# Fitting an antibody Fv to a colicin D immunity domain

The starting design is an antibody Fv set against a colicin D immunity protein domain-containing protein from Pasteurellaceae. Its heavy chain makes mostly polar contacts through CDR-H1 and CDR-H2, while CDR-H3 and the light chain rest on a largely helical surface.

Target sequence, possibly a single domain: MTELLKLAIDFHNKKISVNEFQELYLDKWNGGTKGATQDEQNKEISIYYATECYNPNGIYLHNGEIDEVQLRKEIAEHLRELKLVD

Starting design: VH: QVQLVQSGGEVKKPGASVKVSCKASGYTFTDYYISWVRQAPGQGLEWMGWINPRRSRAKYAQKVQGRVSMTIDTHTSTANMELRSLRSDDTAVYYCAKLEPTRERYPLIFGIDVWGQGTTVTVSS VL: DVVMTQSPLSLPVTLGQPASISCRSSQSLVNLDVSPALSWFQQRPGQSPRRLIYKVSNRDSGVPDRFSGSGSGTDFTLKISRVEAEDVGVYYCMQGNNLPITFGGGTKVEIK

Co-folded model of the target and the binder:
């Protein structure tokens, strides 16, 4: 399990806030984790792009931006497909 | 009409910094990312990074990480790119470009649709 | 990084004849359940790049219909059905599916 996916699991389990998650994930992601499986790397970049689209001001969404509810839904789905959460 | 107009060319010595500006018009500036791409003489195109103008948040290509800053002024619809600690191999034409995200899925794909006219930066000792 | 490899590097063409430019990616551009963000740009001498084709095969506004794009997966092609004098320049492919955004090395088209 990669450090990026561990961070996403911590966010999913509400151990860190959405704004803290966004800051950490966007800073840490740098083209995918070396040595990770292809499925893991694909989910890492999918989570990166979803997190890029998260806008804390949910009433001000433009051009494919998402709020926290949608971000949590997408990340949960990615983690389930990797069998990392239920 | 969508237009990106860049600042004029510059000559710099190694170790100096350069700031290139890019003024956008003809669209809602905060709706689209601005990407920076450079082209060394006789060479191809190299992506340097992008900035989300609504959030003023940038992502930089690894090759220039630590030397580049990208900023936004929404009041003037202007993007700025500063490259520090210049080296001779930073000699290039620098372009700003408007990014167009796809609408098929949340943004796994970005395409460049409009380019600025380019700003020549020459780094010579 | 996704490496974009263009061929040929230089393409001398007789006026009025077809031209074909190949672009190959080091990994599939459909790997994230999305259509390839594969674009083609033309850079005429002394000018900035101009988008010709986006999303593999869609011609940009004002681009003549002699330009067409095709391909899937890792293998993409730009065709000019009948080369005109104004088509001289360097052509670049670009992928926008993954970061960093990467370009092919360019194909210089010239009239022989």

Residues are numbered sequentially along each chain, without an antibody numbering scheme. All structures here are models, and their effects on binding are computed, never measured.

Heavy-chain Y33 and R57 meet the target's E52, and K59 reaches the target's backbone at L26 and W29. Light-chain L32 and N98 lie against the target's I45, with L99 on the target's W29 and Y48. Each new design is compared with the working design, the best so far.

## CDR-L3 and CDR-H2

Light-chain N98L leaves predicted binding about the same. Leucine rests on the target's I45 just as asparagine does, suggesting that the amide is dispensable here.

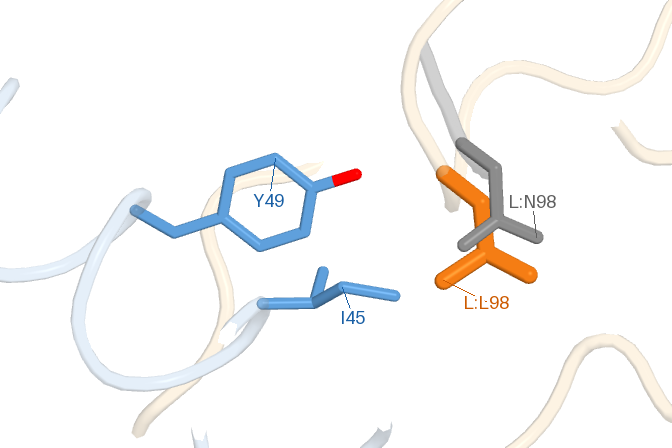
Light-chain N98L near target I45 and Y49, with the old side chain gray, the new one orange and target residues blue. In every panel, a dashed line is a polar contact in that particular model; the description keeps to bonds found in a majority of the models.

Heavy-chain K59W is predicted to bind worse. Lysine hydrogen-bonds to the target's backbone at L26 and W29, and a rigid indole may be unable to follow. The variant's pose is too uncertain to confirm that.

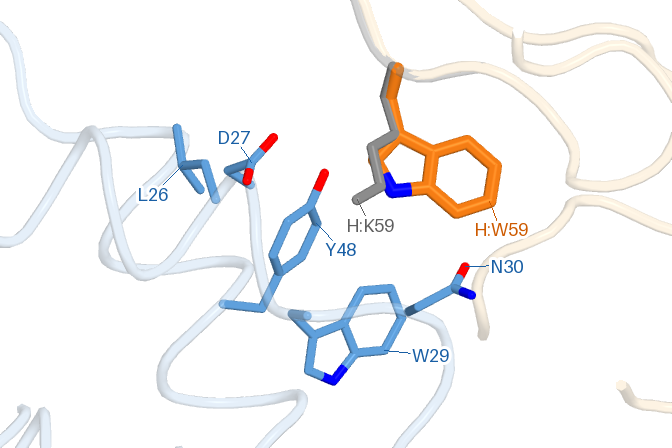
Heavy-chain K59W, laid onto the earlier pose, near target L26, D27, W29, N30 and Y48.

With heavy-chain R55H, the modelled interface holds roughly level. Arginine hydrogen-bonds to the target's Q22 and Y54 backbone and leans on P56. In a shifted pose, histidine instead touches the target's L26 and hydrogen-bonds to E52, while heavy-chain R57 moves its salt bridge from target E52 to E23. Gains and losses seem to cancel.

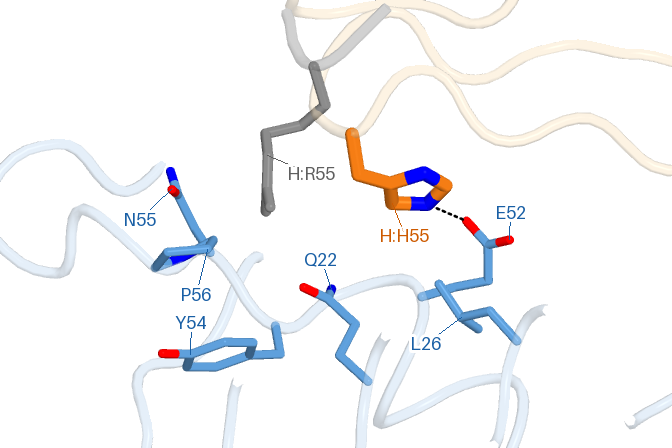
Heavy-chain R55H near target Q22, L26, E52, Y54, N55 and P56.

## Around the target's I45 and Y49

Heavy-chain L108D makes little difference to predicted binding. Both leucine and aspartate only graze the target's Y49, so the added charge probably stays clear of the close packing.

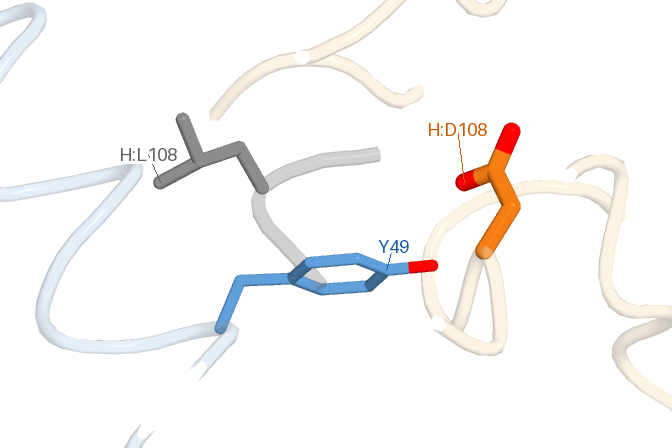
Heavy-chain L108D near target Y49, with the old binder laid onto the new pose.

Light-chain N31R is predicted to bind about as well as the working design. A backbone hydrogen bond to the target's N42 gives way to packing on I45, apparently an even trade.

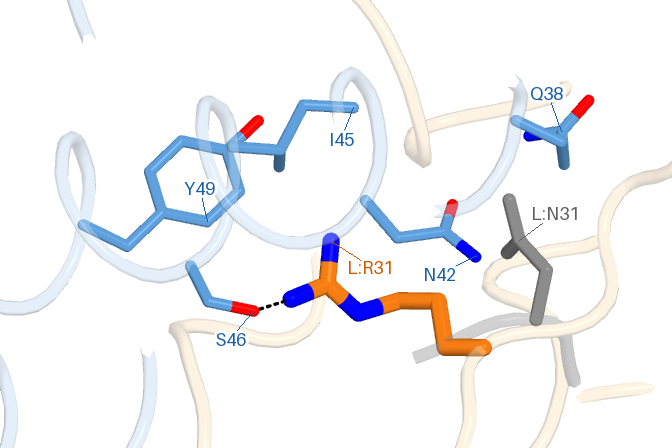
Light-chain N31R near target Q38, N42, I45, S46 and Y49.

## The patch around the target's W29

With heavy-chain K59S, the modelled interface deteriorates. Serine is probably too short to reach the target's L26 and W29 backbone, though this pose is also unreliable. Taken with tryptophan, it suggests that lysine's flexible reach and charged tip matter.

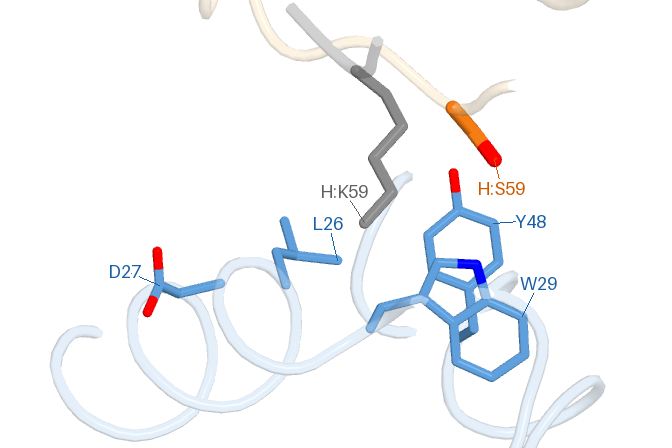
Heavy-chain K59S near target L26, D27, W29 and Y48.

Light-chain N97L improves the modelled interface. Asparagine only brushes the target's I45 and Y49, whereas leucine settles against I45, plausibly a good match between branched hydrocarbon side chains. Light-chain N98 also picks up target G31, although L99 loses target Y48. N97L joins the working design.

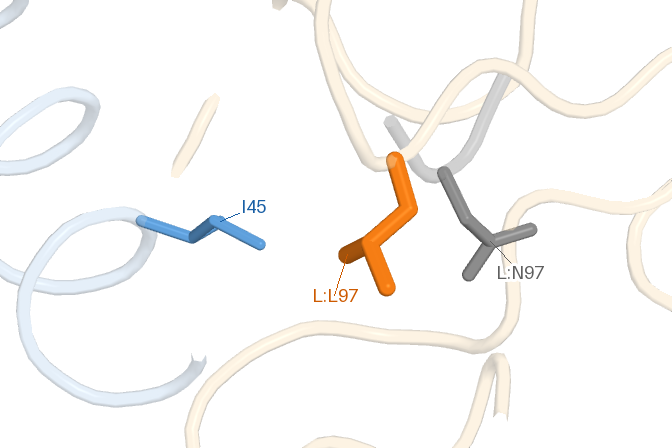
Light-chain N97L near target I45.

Light-chain N98S is predicted to bind far worse. Serine hydrogen-bonds to the target's G31 backbone but gives up asparagine's packing on G31 and I45. Since leucine was tolerated earlier, size seems to count for more than polarity.

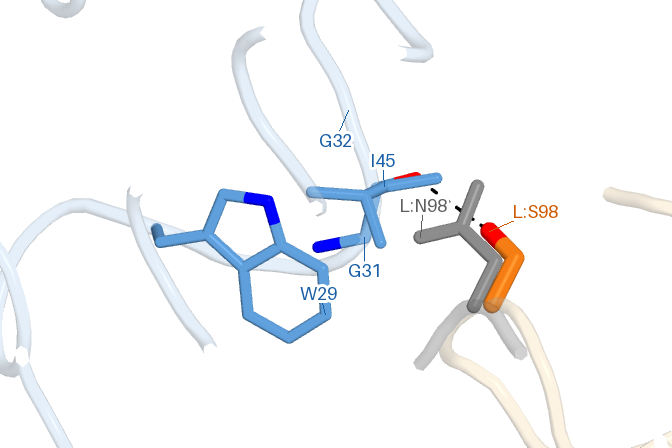
Light-chain N98S near target W29, G31, G32 and I45.

## CDR-H1 and CDR-L1

Heavy-chain D31N barely moves predicted binding. Aspartate skims the target's N63 and asparagine skims H62, so the charge appears to contribute little in this design.

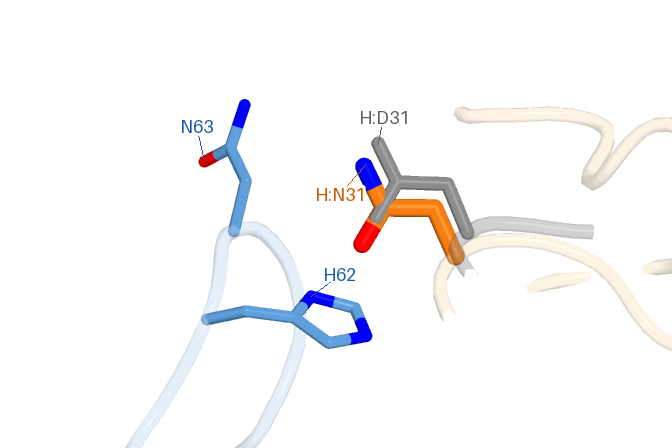
Heavy-chain D31N near target H62 and N63.

After light-chain S35D, the modelled interface is much the same. Neither side chain keeps hold of the target, and the contacts that come and go elsewhere seem to balance.

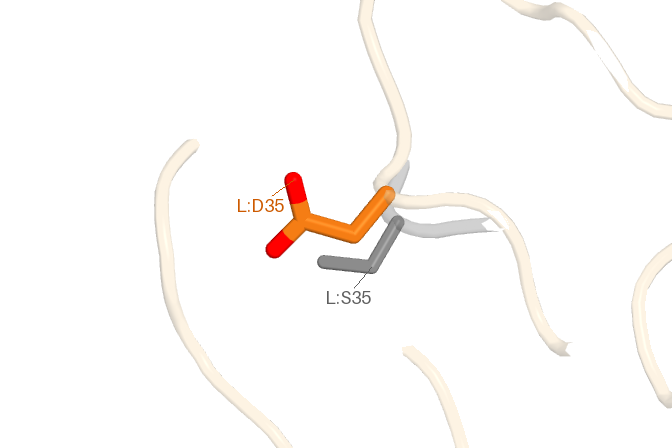
Light-chain S35D, with no target residue close enough to draw.

## Beside the target's L26 and W29

With heavy-chain R57Y, the modelled interface deteriorates sharply. Tyrosine keeps arginine's packing on the target's L26 and adds a hydrogen bond to its backbone, so these contacts don't explain the drop. Losing a positive charge near the target's E52 may be responsible.

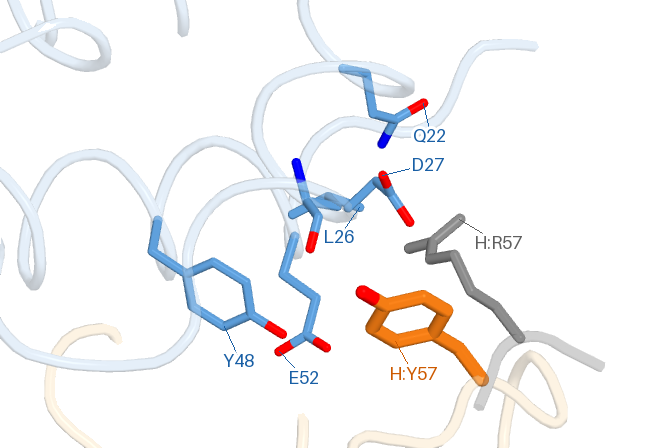
Heavy-chain R57Y near target Q22, L26, D27, Y48 and E52.

Light-chain L99Y is predicted to bind worse. Tyrosine still rests on the target's W29 and also reaches G31, but light-chain L97 loses target I45, N98 loses target G31, and heavy-chain Y33 loses its hydrogen bond to target E52. The larger ring may displace its neighbors.

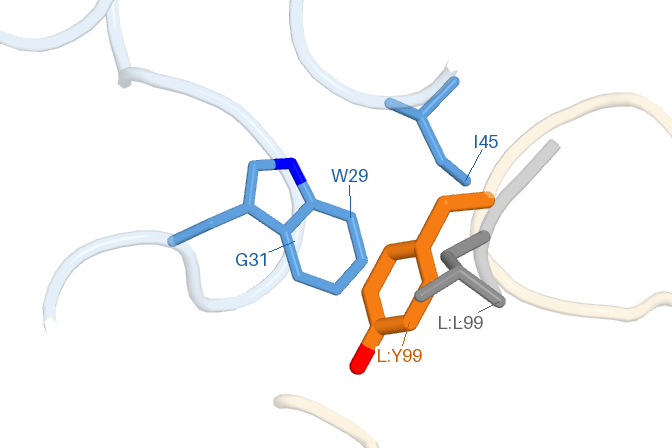
Light-chain L99Y near target W29, G31 and I45, with the old binder laid onto the new pose.

## CDR-H3 and CDR-L3

Heavy-chain I109Y is predicted to bind far better. Neither residue makes a lasting contact with the target, so the effect looks indirect, perhaps through support of the loops. Elsewhere, new hydrogen bonds link heavy-chain R54 to the target's Y60 backbone, R55 to target Q22, and K59 to target N30. The working design now carries I109Y alongside N97L.

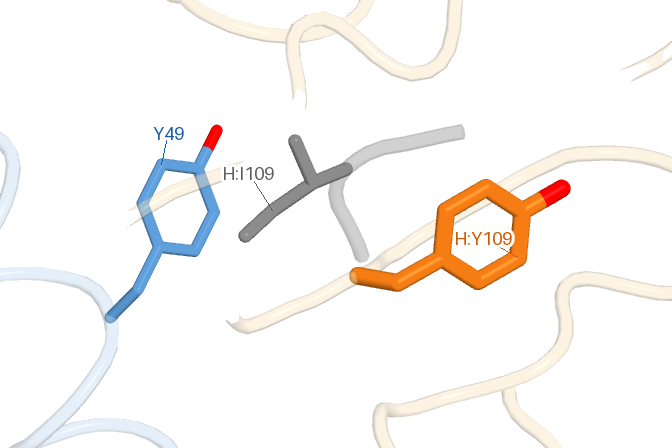
Heavy-chain I109Y near target Y49.

Light-chain L97M makes the modelled interface deteriorate markedly. The backbone hydrogen bond to the target's Y49 survives, but leucine's packing on I45 disappears, and heavy-chain R54 loses contacts with target Y60 and E65. Methionine is hydrophobic too, so leucine's branched shape probably matters.

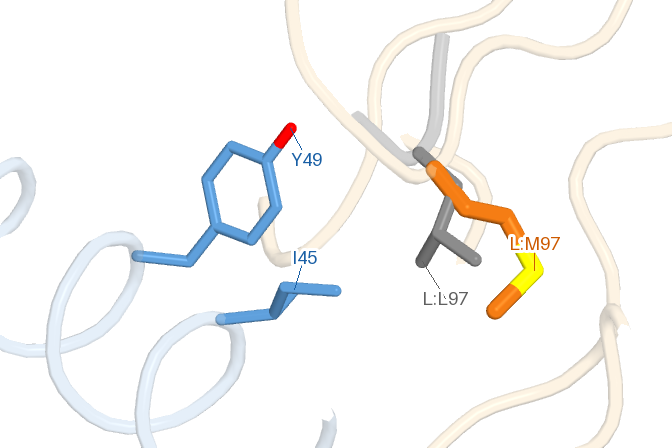
Light-chain L97M near target I45 and Y49.

Heavy-chain Y106R is predicted to bind much worse. Tyrosine hydrogen-bonds to the target's E74. Arginine could in principle pair with that acid, yet it finds no stable partner. The pose shifts and heavy-chain Y33 comes away from target E52, suggesting that Y106 helps position the Fv.

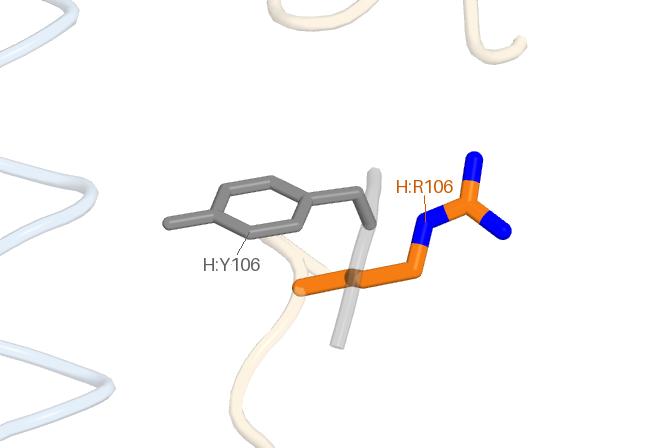
Heavy-chain Y106R, with the old binder laid onto the new pose and no target residue close enough to draw.

With light-chain L99E, the modelled interface deteriorates severely. Leucine sits on the target's W29 and Y48, while glutamate stays on Y48 and hydrogen-bonds to it but loses W29. The pose moves, and heavy-chain R55 leaves target Q22 and P56. Together with tyrosine, this suggests that the aromatic patch prefers a compact, nonpolar partner.

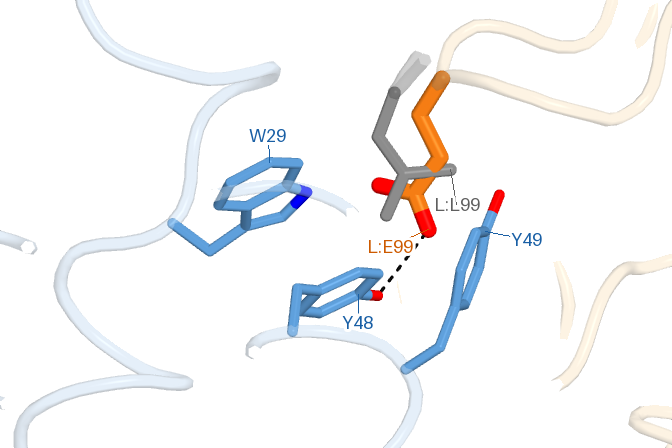
Light-chain L99E near target W29, Y48 and Y49.

Light-chain G96L is predicted to bind far worse. Glycine's backbone hydrogen-bonds to the target's Y49, which leucine only grazes, and light-chain V34 loses its packing on target I45. A side chain here may crowd the loop or prevent a conformation that glycine allows.

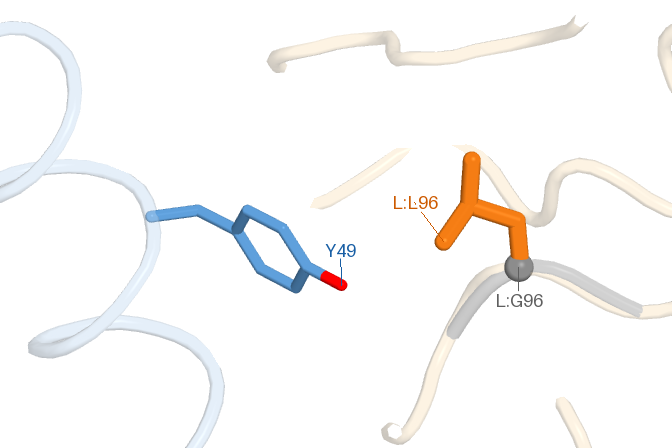
Light-chain G96L near target Y49.

## What this target wants

The best design overall carries light-chain N97L and heavy-chain I109Y. It has a confidently modelled interface and is predicted to bind far better than the start.

Final design: VH: QVQLVQSGGEVKKPGASVKVSCKASGYTFTDYYISWVRQAPGQGLEWMGWINPRRSRAKYAQKVQGRVSMTIDTHTSTANMELRSLRSDDTAVYYCAKLEPTRERYPLYFGIDVWGQGTTVTVSS VL: DVVMTQSPLSLPVTLGQPASISCRSSQSLVNLDVSPALSWFQQRPGQSPRRLIYKVSNRDSGVPDRFSGSGSGTDFTLKISRVEAEDVGVYYCMQGLNLPITFGGGTKVEIK

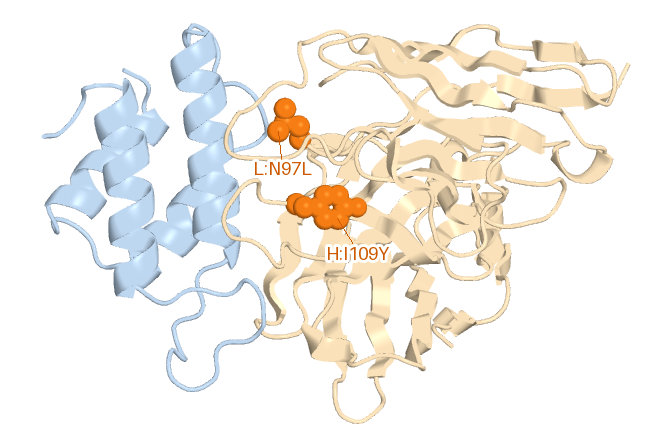
The final complex, with the target pale blue, the binder pale orange and the side chains that differ from the start as orange spheres.

The predictions favor a close fit over the target's W29, I45, Y48 and Y49. On the light chain, that means glycine at 96, leucine at 97, something the size of asparagine or leucine at 98, and leucine at 99. They disfavor bulk at 96, methionine at 97, serine at 98, and tyrosine or glutamate at 99.

On the heavy chain, they favor long, positively charged side chains in CDR-H2: K59 for the target's backbone around L26 and W29, and R57 beside target L26 and E52. Avoid tryptophan or serine at 59 and tyrosine at 57. In CDR-H3, they favor tyrosine over arginine at 106, facing target E74, and tyrosine at 109 despite its lack of steady contact.

Heavy-chain positions 31, 55 and 108 and light-chain positions 31 and 35 tolerate the one change tried at each. A new hydrogen bond is no guarantee of better predicted binding, especially when it costs existing packing.